The target was the SEC-C motif-containing protein from Cocleimonas.

Target sequence: MSKLSKLCPCGTDLNYTVCCGKFHKGKIHAATAEALMRSRYSAYVLDLTQYIFRTWDETTRPTLQSLRDGNTQQFIGLKVLSTSKGGADDVLGTVEFIATYKVGDQLFEHHENSRFKRHKKRWVYVEPI

Starting binder sequence: QFYTRTELLEEIRRLLKRMGFMMIAKLMSRVVAEGGVSASDRQEAIDALMRHYEKMSDAELRAVIEELRRQ

Predicted structure:
Amino acid sequence: MSKLSKLCPCGTDLNYTVCCGKFHKGKIHAATAEALMRSRYSAYVLDLTQYIFRTWDETTRPTLQSLRDGNTQQFIGLKVLSTSKGGADDVLGTVEFIATYKVGDQLFEHHENSRFKRHKKRWVYVEPI
Amino acid sequence: QFYTRTELLEEIRRLLKRMGFMMIAKLMSRVVAEGGVSASDRQEAIDALMRHYEKMSDAELRAVIEELRRQ
Repeated sequence: MSKLSKLCPCGTDLNYTVCCGKFHKGKIHAATAEALMRSRYSAYVLDLTQYIFRTWDETTRPTLQSLRDGNTQQFIGLKVLSTSKGGADDVLGTVEFIATYKVGDQLFEHHENSRFKRHKKRWVYVEPI
Repeated sequence: QFYTRTELLEEIRRLLKRMGFMMIAKLMSRVVAEGGVSASDRQEAIDALMRHYEKMSDAELRAVIEELRRQ
């Protein structure tokens, strides 16, 4: 195995299994909005559509089928720019980030500030601001 | 069913402006297959998508709106 395949896609420089992988297994839930956002980004990289679906606010989320369809883009980088609230004791939070993705030979950047909330003690993604 | 073509395109733009990175990236991958697309930020990506939709029939635009509203 290459050392690059072991690093978490979310850019923390930690091994996947001790970073986002522990959340993807489902035994441990992200304690902060940033950890949840990073875990969802890594799930997009790894095409873990069930994880993306179950960590999405029920009132704003797409269908599971929509998440499975037509995923040809390659996510190649994540940079978290800032957060507001979203800590372990908070119930609301935002995470501002840039995700870089590639389609064919072209690079695209997506800048977003995303809203998160705690629902039944778990962080979920709600929507962009 | 009473939308003019202009109103259909404006509704699509409104829906795109509320979408997160996953859906925008997915939509862009469809458009790149048709060539000639570049975008360095979110707004440029939305503008590229709109140029793509401007080539569609009104019936196709209505289908796009229904799909986008399910997101």

All structures and binding effects here were computed predictions, not measurements.

The first candidate made the swaps A25H+Q71V in the binder. A25, in helix 2, had rested against target Q73, F75 and Y101, and the terminal Q71 had hydrogen-bonded to target S66. The model indicated greatly impaired binding, so the starting design remained the parent. No reliable placement emerged. Histidine may have been too polar or rigid for that largely aromatic patch, though the loss of Q71 could also have contributed.

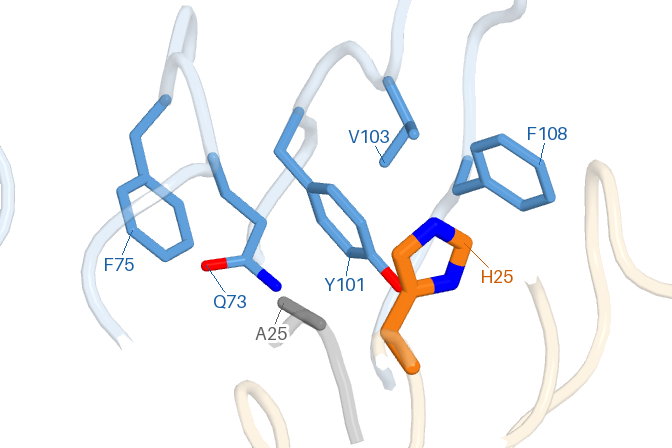
A25H beside target Q73, F75 and Y101, with the old side chain gray, the new one orange and target residues blue. Only one of the repeated predictions is pictured each time, with dashes for its possible hydrogen bonds; some don't hold up in repeat predictions, and the text doesn't count them.

A39S+Q71H changed a loop alanine lying against target F108 and the glutamine bonded to target S66. Predicted binding was roughly preserved, and the parent stayed. H71 kept the hydrogen bond, while S39 had no lasting contact, suggesting that the alanine's contact mattered little.

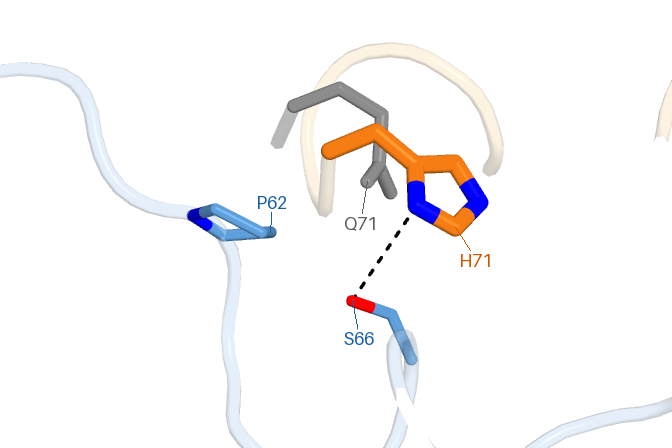
Q71H beside target P62 and S66.

A25I+R70G replaced the alanine facing target Q73, F75 and Y101 and a helix 4 arginine that grazed target P62 and T63. For predicted binding the pair was beneficial, and it became the parent. I25 also reached target H110, while G70 remained peripheral. Binder S40 and R42 gained backbone hydrogen bonds with target H111, as F21 lost its bonds to target H110 and E112. Isoleucine probably filled the patch better, although neither swap was tested alone.

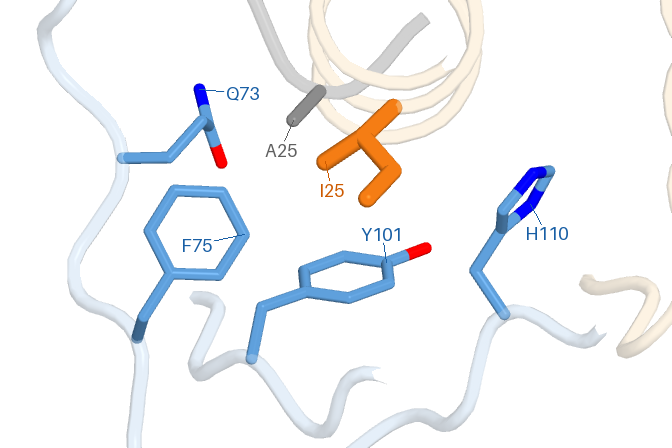
A25I beside target Q73, F75, Y101 and H110.

K26L+G70S altered a helix 2 lysine that brushed target G70 and Q73 and a glycine that brushed target T63 and S66. The predicted change in binding was a large decrease, and both swaps were dropped. The binder could not be placed with confidence, which such faint original contacts did not explain.

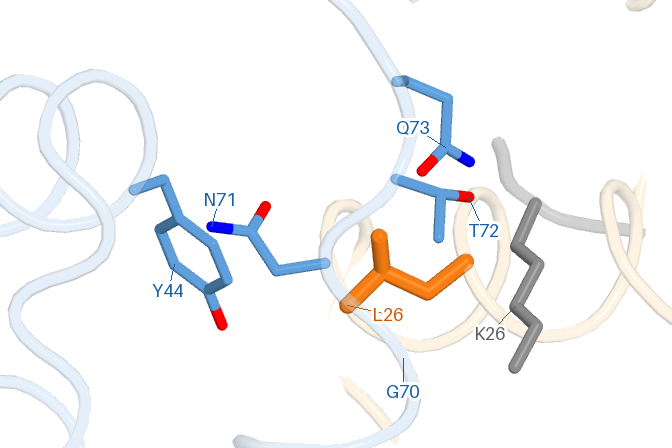
K26L beside target G70, N71 and Q73.

F21M+M22N changed neighbors in helix 2: F21 had sat against target Y44 and F97, and M22 against target Y44 and F75. This binder was expected to stick far worse than the parent and was set aside. Its position was uncertain. Losing a ring from this aromatic cluster was a plausible cause, but the two effects could not be separated.

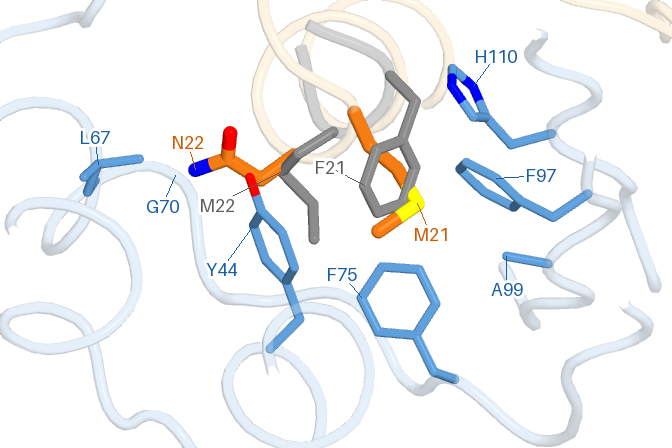
F21M+M22N beside target Y44, F75 and F97.

A39H+R42Q replaced an alanine now skimming target E109 and an arginine in helix 3. R42 had lain against target P128, formed a salt bridge with target E112 and shared a backbone hydrogen bond with target H111. The sequence was predicted to bind much more loosely and was not kept. Q42 bonded to the backbone of target E109 and H111 instead, and H39 only grazed target L107. Neutral glutamine could not keep the salt bridge, a likely part of the cost.

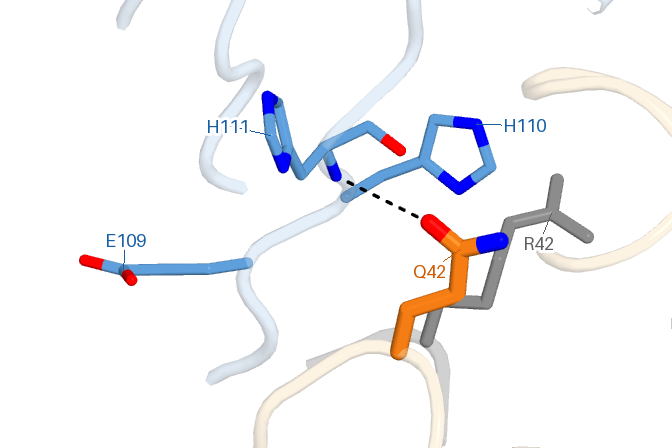
R42Q beside target E109, H110 and H111, with the old binder laid onto the new pose.

M19W+R42N exchanged a loop methionine at the edge of target P128 and the arginine paired with target E112. The model pointed to severely impaired binding, leaving the parent in place. There was no dependable pose. Asparagine lacked arginine's reach and charge, and the bulky tryptophan may have added to the loss.

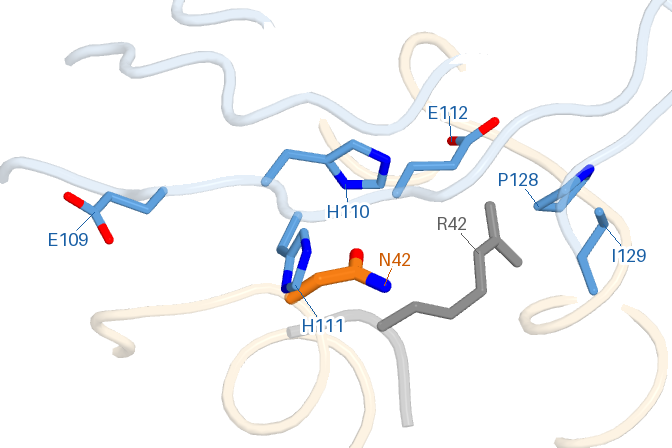
R42N beside target H111, E112 and P128.

R18L+K26I put hydrophobic side chains in place of a helix 1 arginine that brushed target P128 and the lysine near target G70 and Q73. Computed binding was heavily impaired, and the candidate was discarded. Its placement was unresolved. Both lysine replacements had now appeared in weak candidates, hinting that this polar edge suited a charged, flexible residue.

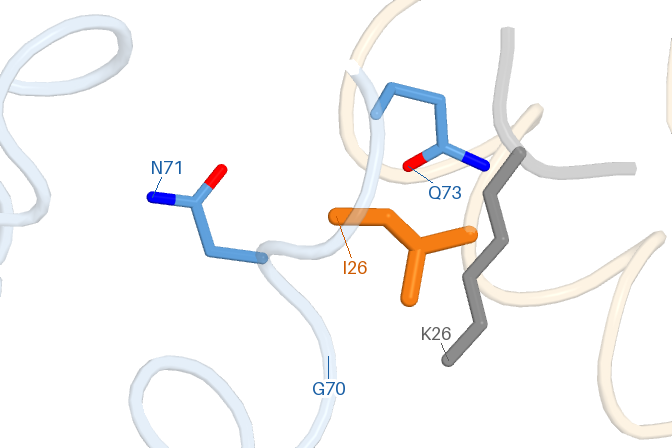
K26I beside target G70, N71 and Q73.

F21Y+A39V added a hydroxyl to the ring lying against target Y44 and F97 and enlarged the alanine near target E109. The pair was strongly detrimental to predicted binding and went no further. No trustworthy pose was found. The hydroxyl may have been buried without a partner, or valine may have strained the loop.

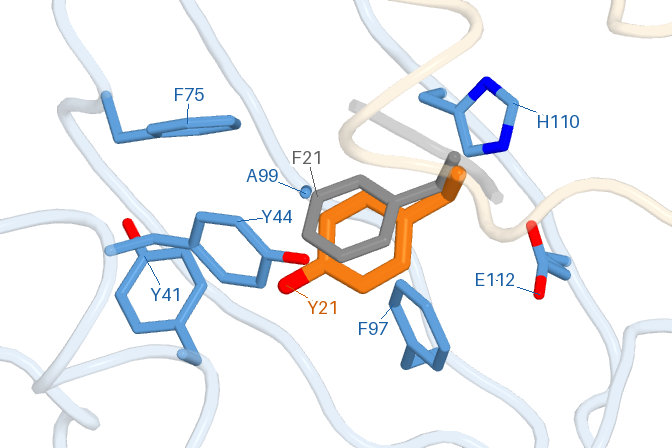
F21Y beside target Y44, F97 and H110.

S29M+R42W replaced a helix 2 serine hydrogen-bonded to target Q73 and the arginine engaging target H111, E112 and P128. Predicted binding fell steeply, so the parent stood. The model did not settle on an arrangement. Neither new side chain could reproduce its predecessor's polar interaction, which may have explained the fall.

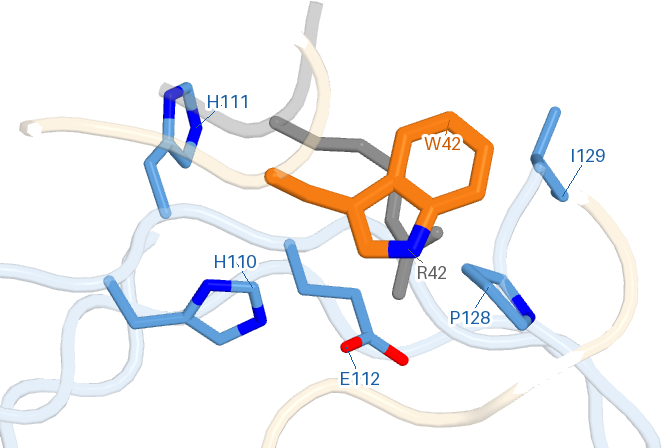
R42W beside target H111, E112 and P128.

I25A+R30E restored alanine where isoleucine had met target Q73, F75, Y101 and H110, and reversed a helix 2 charge with no stable target contact. The binder was expected to hold far less well than the parent and was dropped. A25 reached only target Q73 and Y101. The backbone bonds to target H111 and the R42 salt bridge disappeared, although binder R18 gained a bridge to target E127. This supported a role for isoleucine's bulk in seating the binder, though the charge reversal may have mattered too.

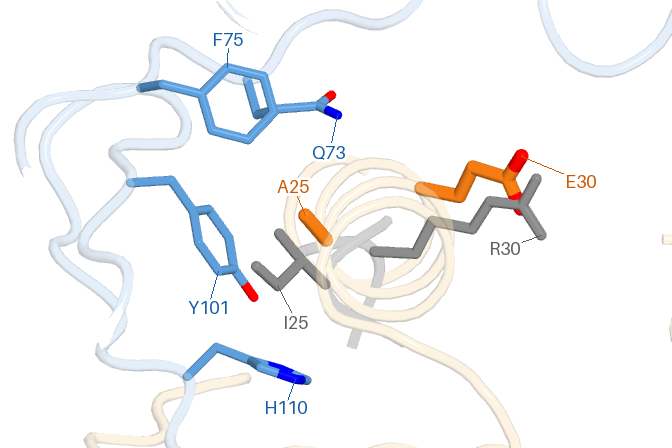
I25A+R30E, with target Q73, F75, Y101 and H110.

F21H+M22S introduced polar residues where the binder had leaned on target Y44, F75 and F97. The sequence bound much more loosely in the prediction and was not retained. Its pose was unreliable. Histidine kept a ring but probably offered too little hydrophobic surface, and serine may have been too short.

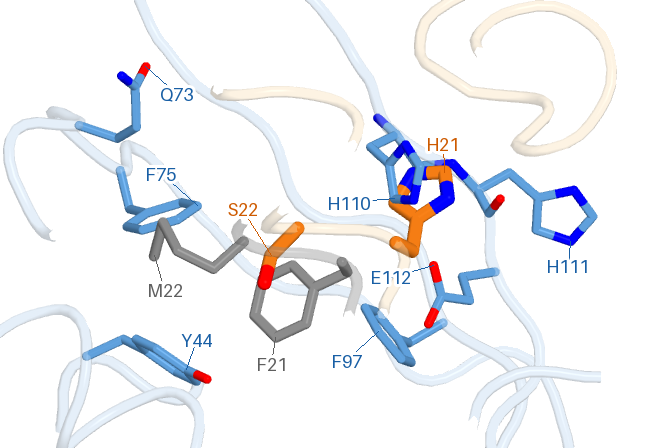
F21H+M22S beside target Y44, F75 and F97, with the variant laid onto the earlier design's pose.

R18H+M22N changed the arginine grazing target P128 and the methionine against target Y44 and F75. The model indicated greatly improved binding, and this candidate became the parent. H18 still only grazed target P128. N22 stayed against target Y44 and hydrogen-bonded to it, while its backbone bonded to target Q73. These bonds were the likeliest source of the gain, though H18 could have contributed. The earlier loss with F21M+M22N now pointed more toward F21M.

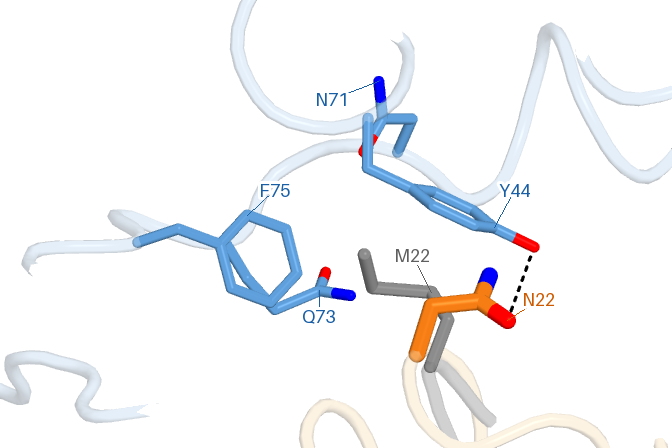
M22N beside target Y44, Q73 and F75.

M28N+S29A altered helix 2 residues that lightly touched target Y101 and, for S29, target V103. Modelled binding was badly impaired, and the new parent was kept. The binder had no clear placement. The slight contacts offered little explanation, though asparagine may have destabilized the helix.

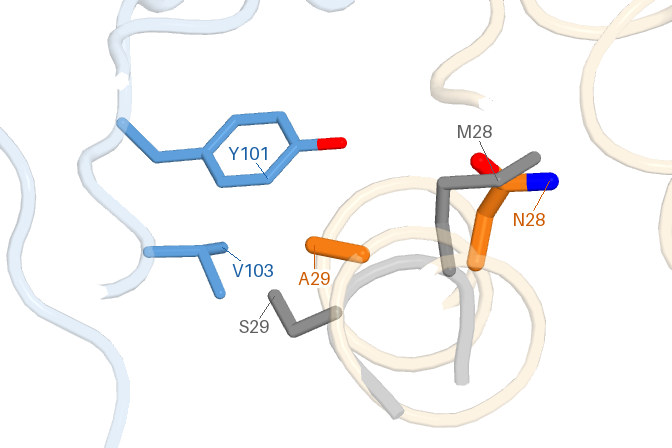
M28N+S29A beside target Y101 and V103, with the variant laid onto the earlier design's pose.

S38K+R42F replaced a loop serine against target F108 and the arginine spanning target H110, H111, E112 and P128. For expected binding this was highly detrimental, and neither swap was kept. No convincing pose resulted. Phenylalanine removed the salt bridge, like every other replacement of R42, and lysine may have crowded the loop.

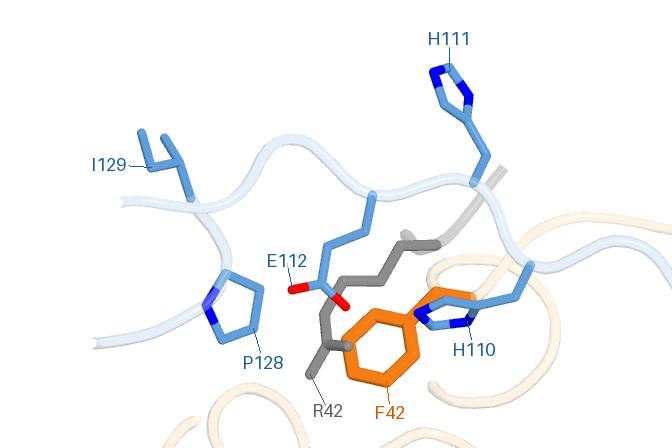
R42F beside target H110, E112 and P128.

E10R+E67R reversed charges in helices 1 and 4, neither with a persistent target contact. The computed change in binding was a large decrease, so the parent remained. The pose was uncertain, and contacts did not account for the result. Added positive charge may have disturbed the binder's fold or been repelled by the target.

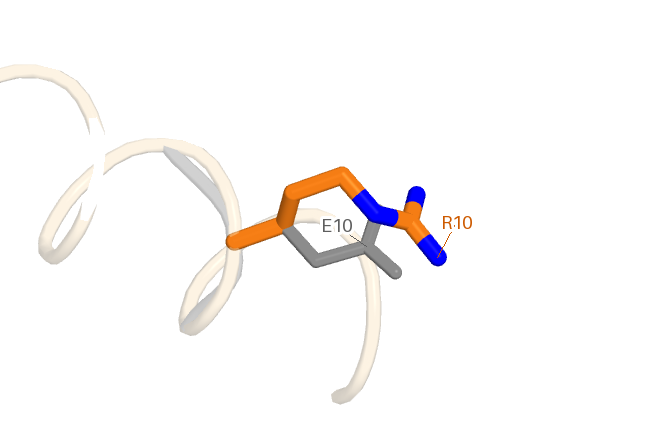
E10R with no target residue close enough to draw, the variant laid onto the earlier design's pose.

F21M+Q43H changed the ring among target Y44, F75 and F97 and a helix 3 glutamine without a regular partner. This binder was predicted to stick far worse than the parent and was passed over. M21 kept those neighbors and added target H110, and H43 bonded to the backbone of target I129. However, binder N22 lost its hydrogen bond to target Y44, and binder V32 left target V103. Flexible methionine may have positioned helix 2 less precisely than the ring did.

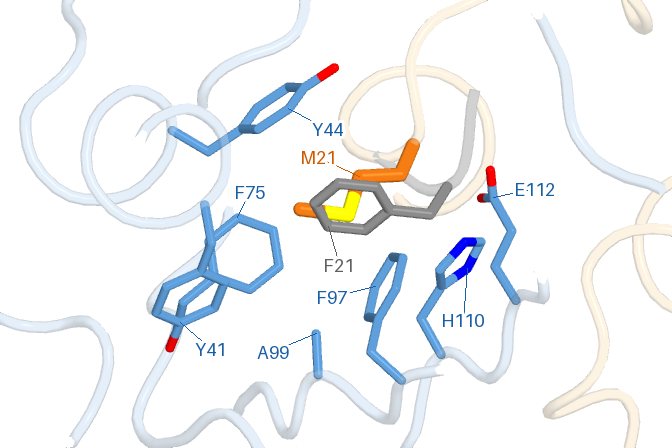
F21M beside target Y44, F75, F97 and H110.

F21M+M28N replaced the same ring, against target Y44, F75 and F97, along with the methionine brushing target Y101. The sequence was expected to bind much less tightly and was discarded. It could not be reliably positioned. Each swap had already appeared in a weak candidate, so either could have been responsible.

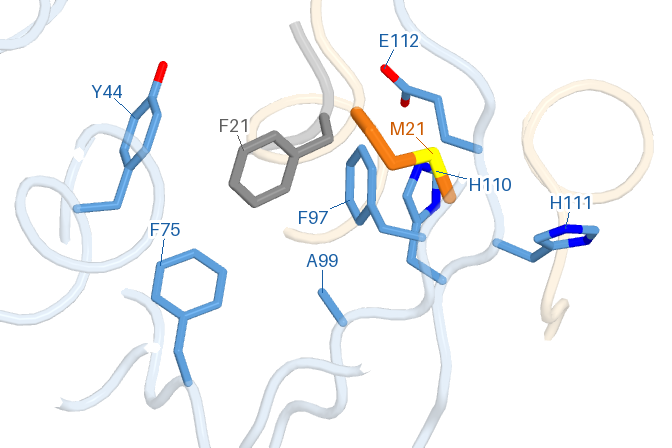
F21M beside target Y44, F75 and F97, with the variant laid onto the earlier design's pose.

E34A+D41E changed a helix 2 glutamate with no consistent target contact and a loop aspartate just reaching target H111. The model showed sharply impaired binding, and the parent stayed. No secure pose emerged, and the contacts gave no clear reason. Aspartate often caps a helix, so D41 may have helped to set up helix 3.

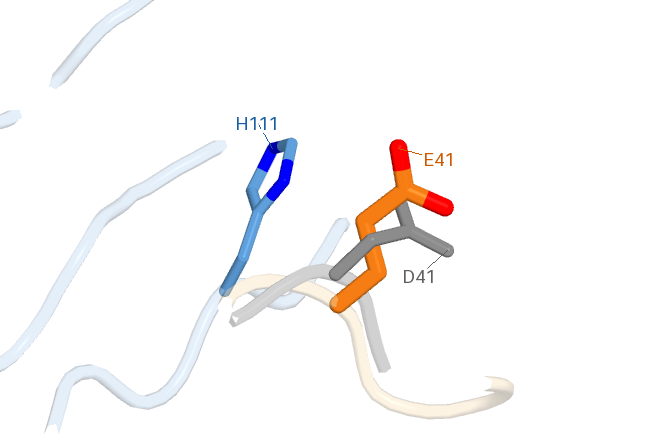
D41E beside target H111.

The best design overall carried R18H+M22N+A25I+R70G. It had a confidently modelled interface and was predicted to bind far better than the start.

Final binder sequence: QFYTRTELLEEIRRLLKHMGFNMIIKLMSRVVAEGGVSASDRQEAIDALMRHYEKMSDAELRAVIEELRGQ

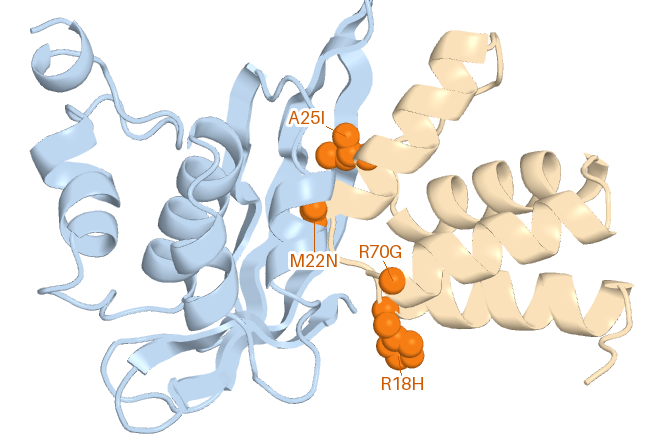
The final complex, with the target pale blue, the binder pale orange and side chains that differ from the start as orange spheres.

The predictions favored a hydrophobic center with well-placed polar partners around it. On the binder, that meant phenylalanine at 21 against target Y44, F75 and F97, isoleucine at 25 against target F75, Y101 and H110, and asparagine at 22 bonding to target Y44. Binder I24 and V32 extended the hydrophobic surface over target H110, V103 and F108. Arginine at 42 supplied the salt bridge to target E112 and, with binder S40, paired with the backbone of target H111.

The predictions disfavored candidates with a polar or flexible residue at 21, alanine or histidine at 25, a hydrophobic residue at 26, an uncharged one at 42, or arginines at 10 and 67. Because swaps always came in pairs, these preferences were inferences about single positions.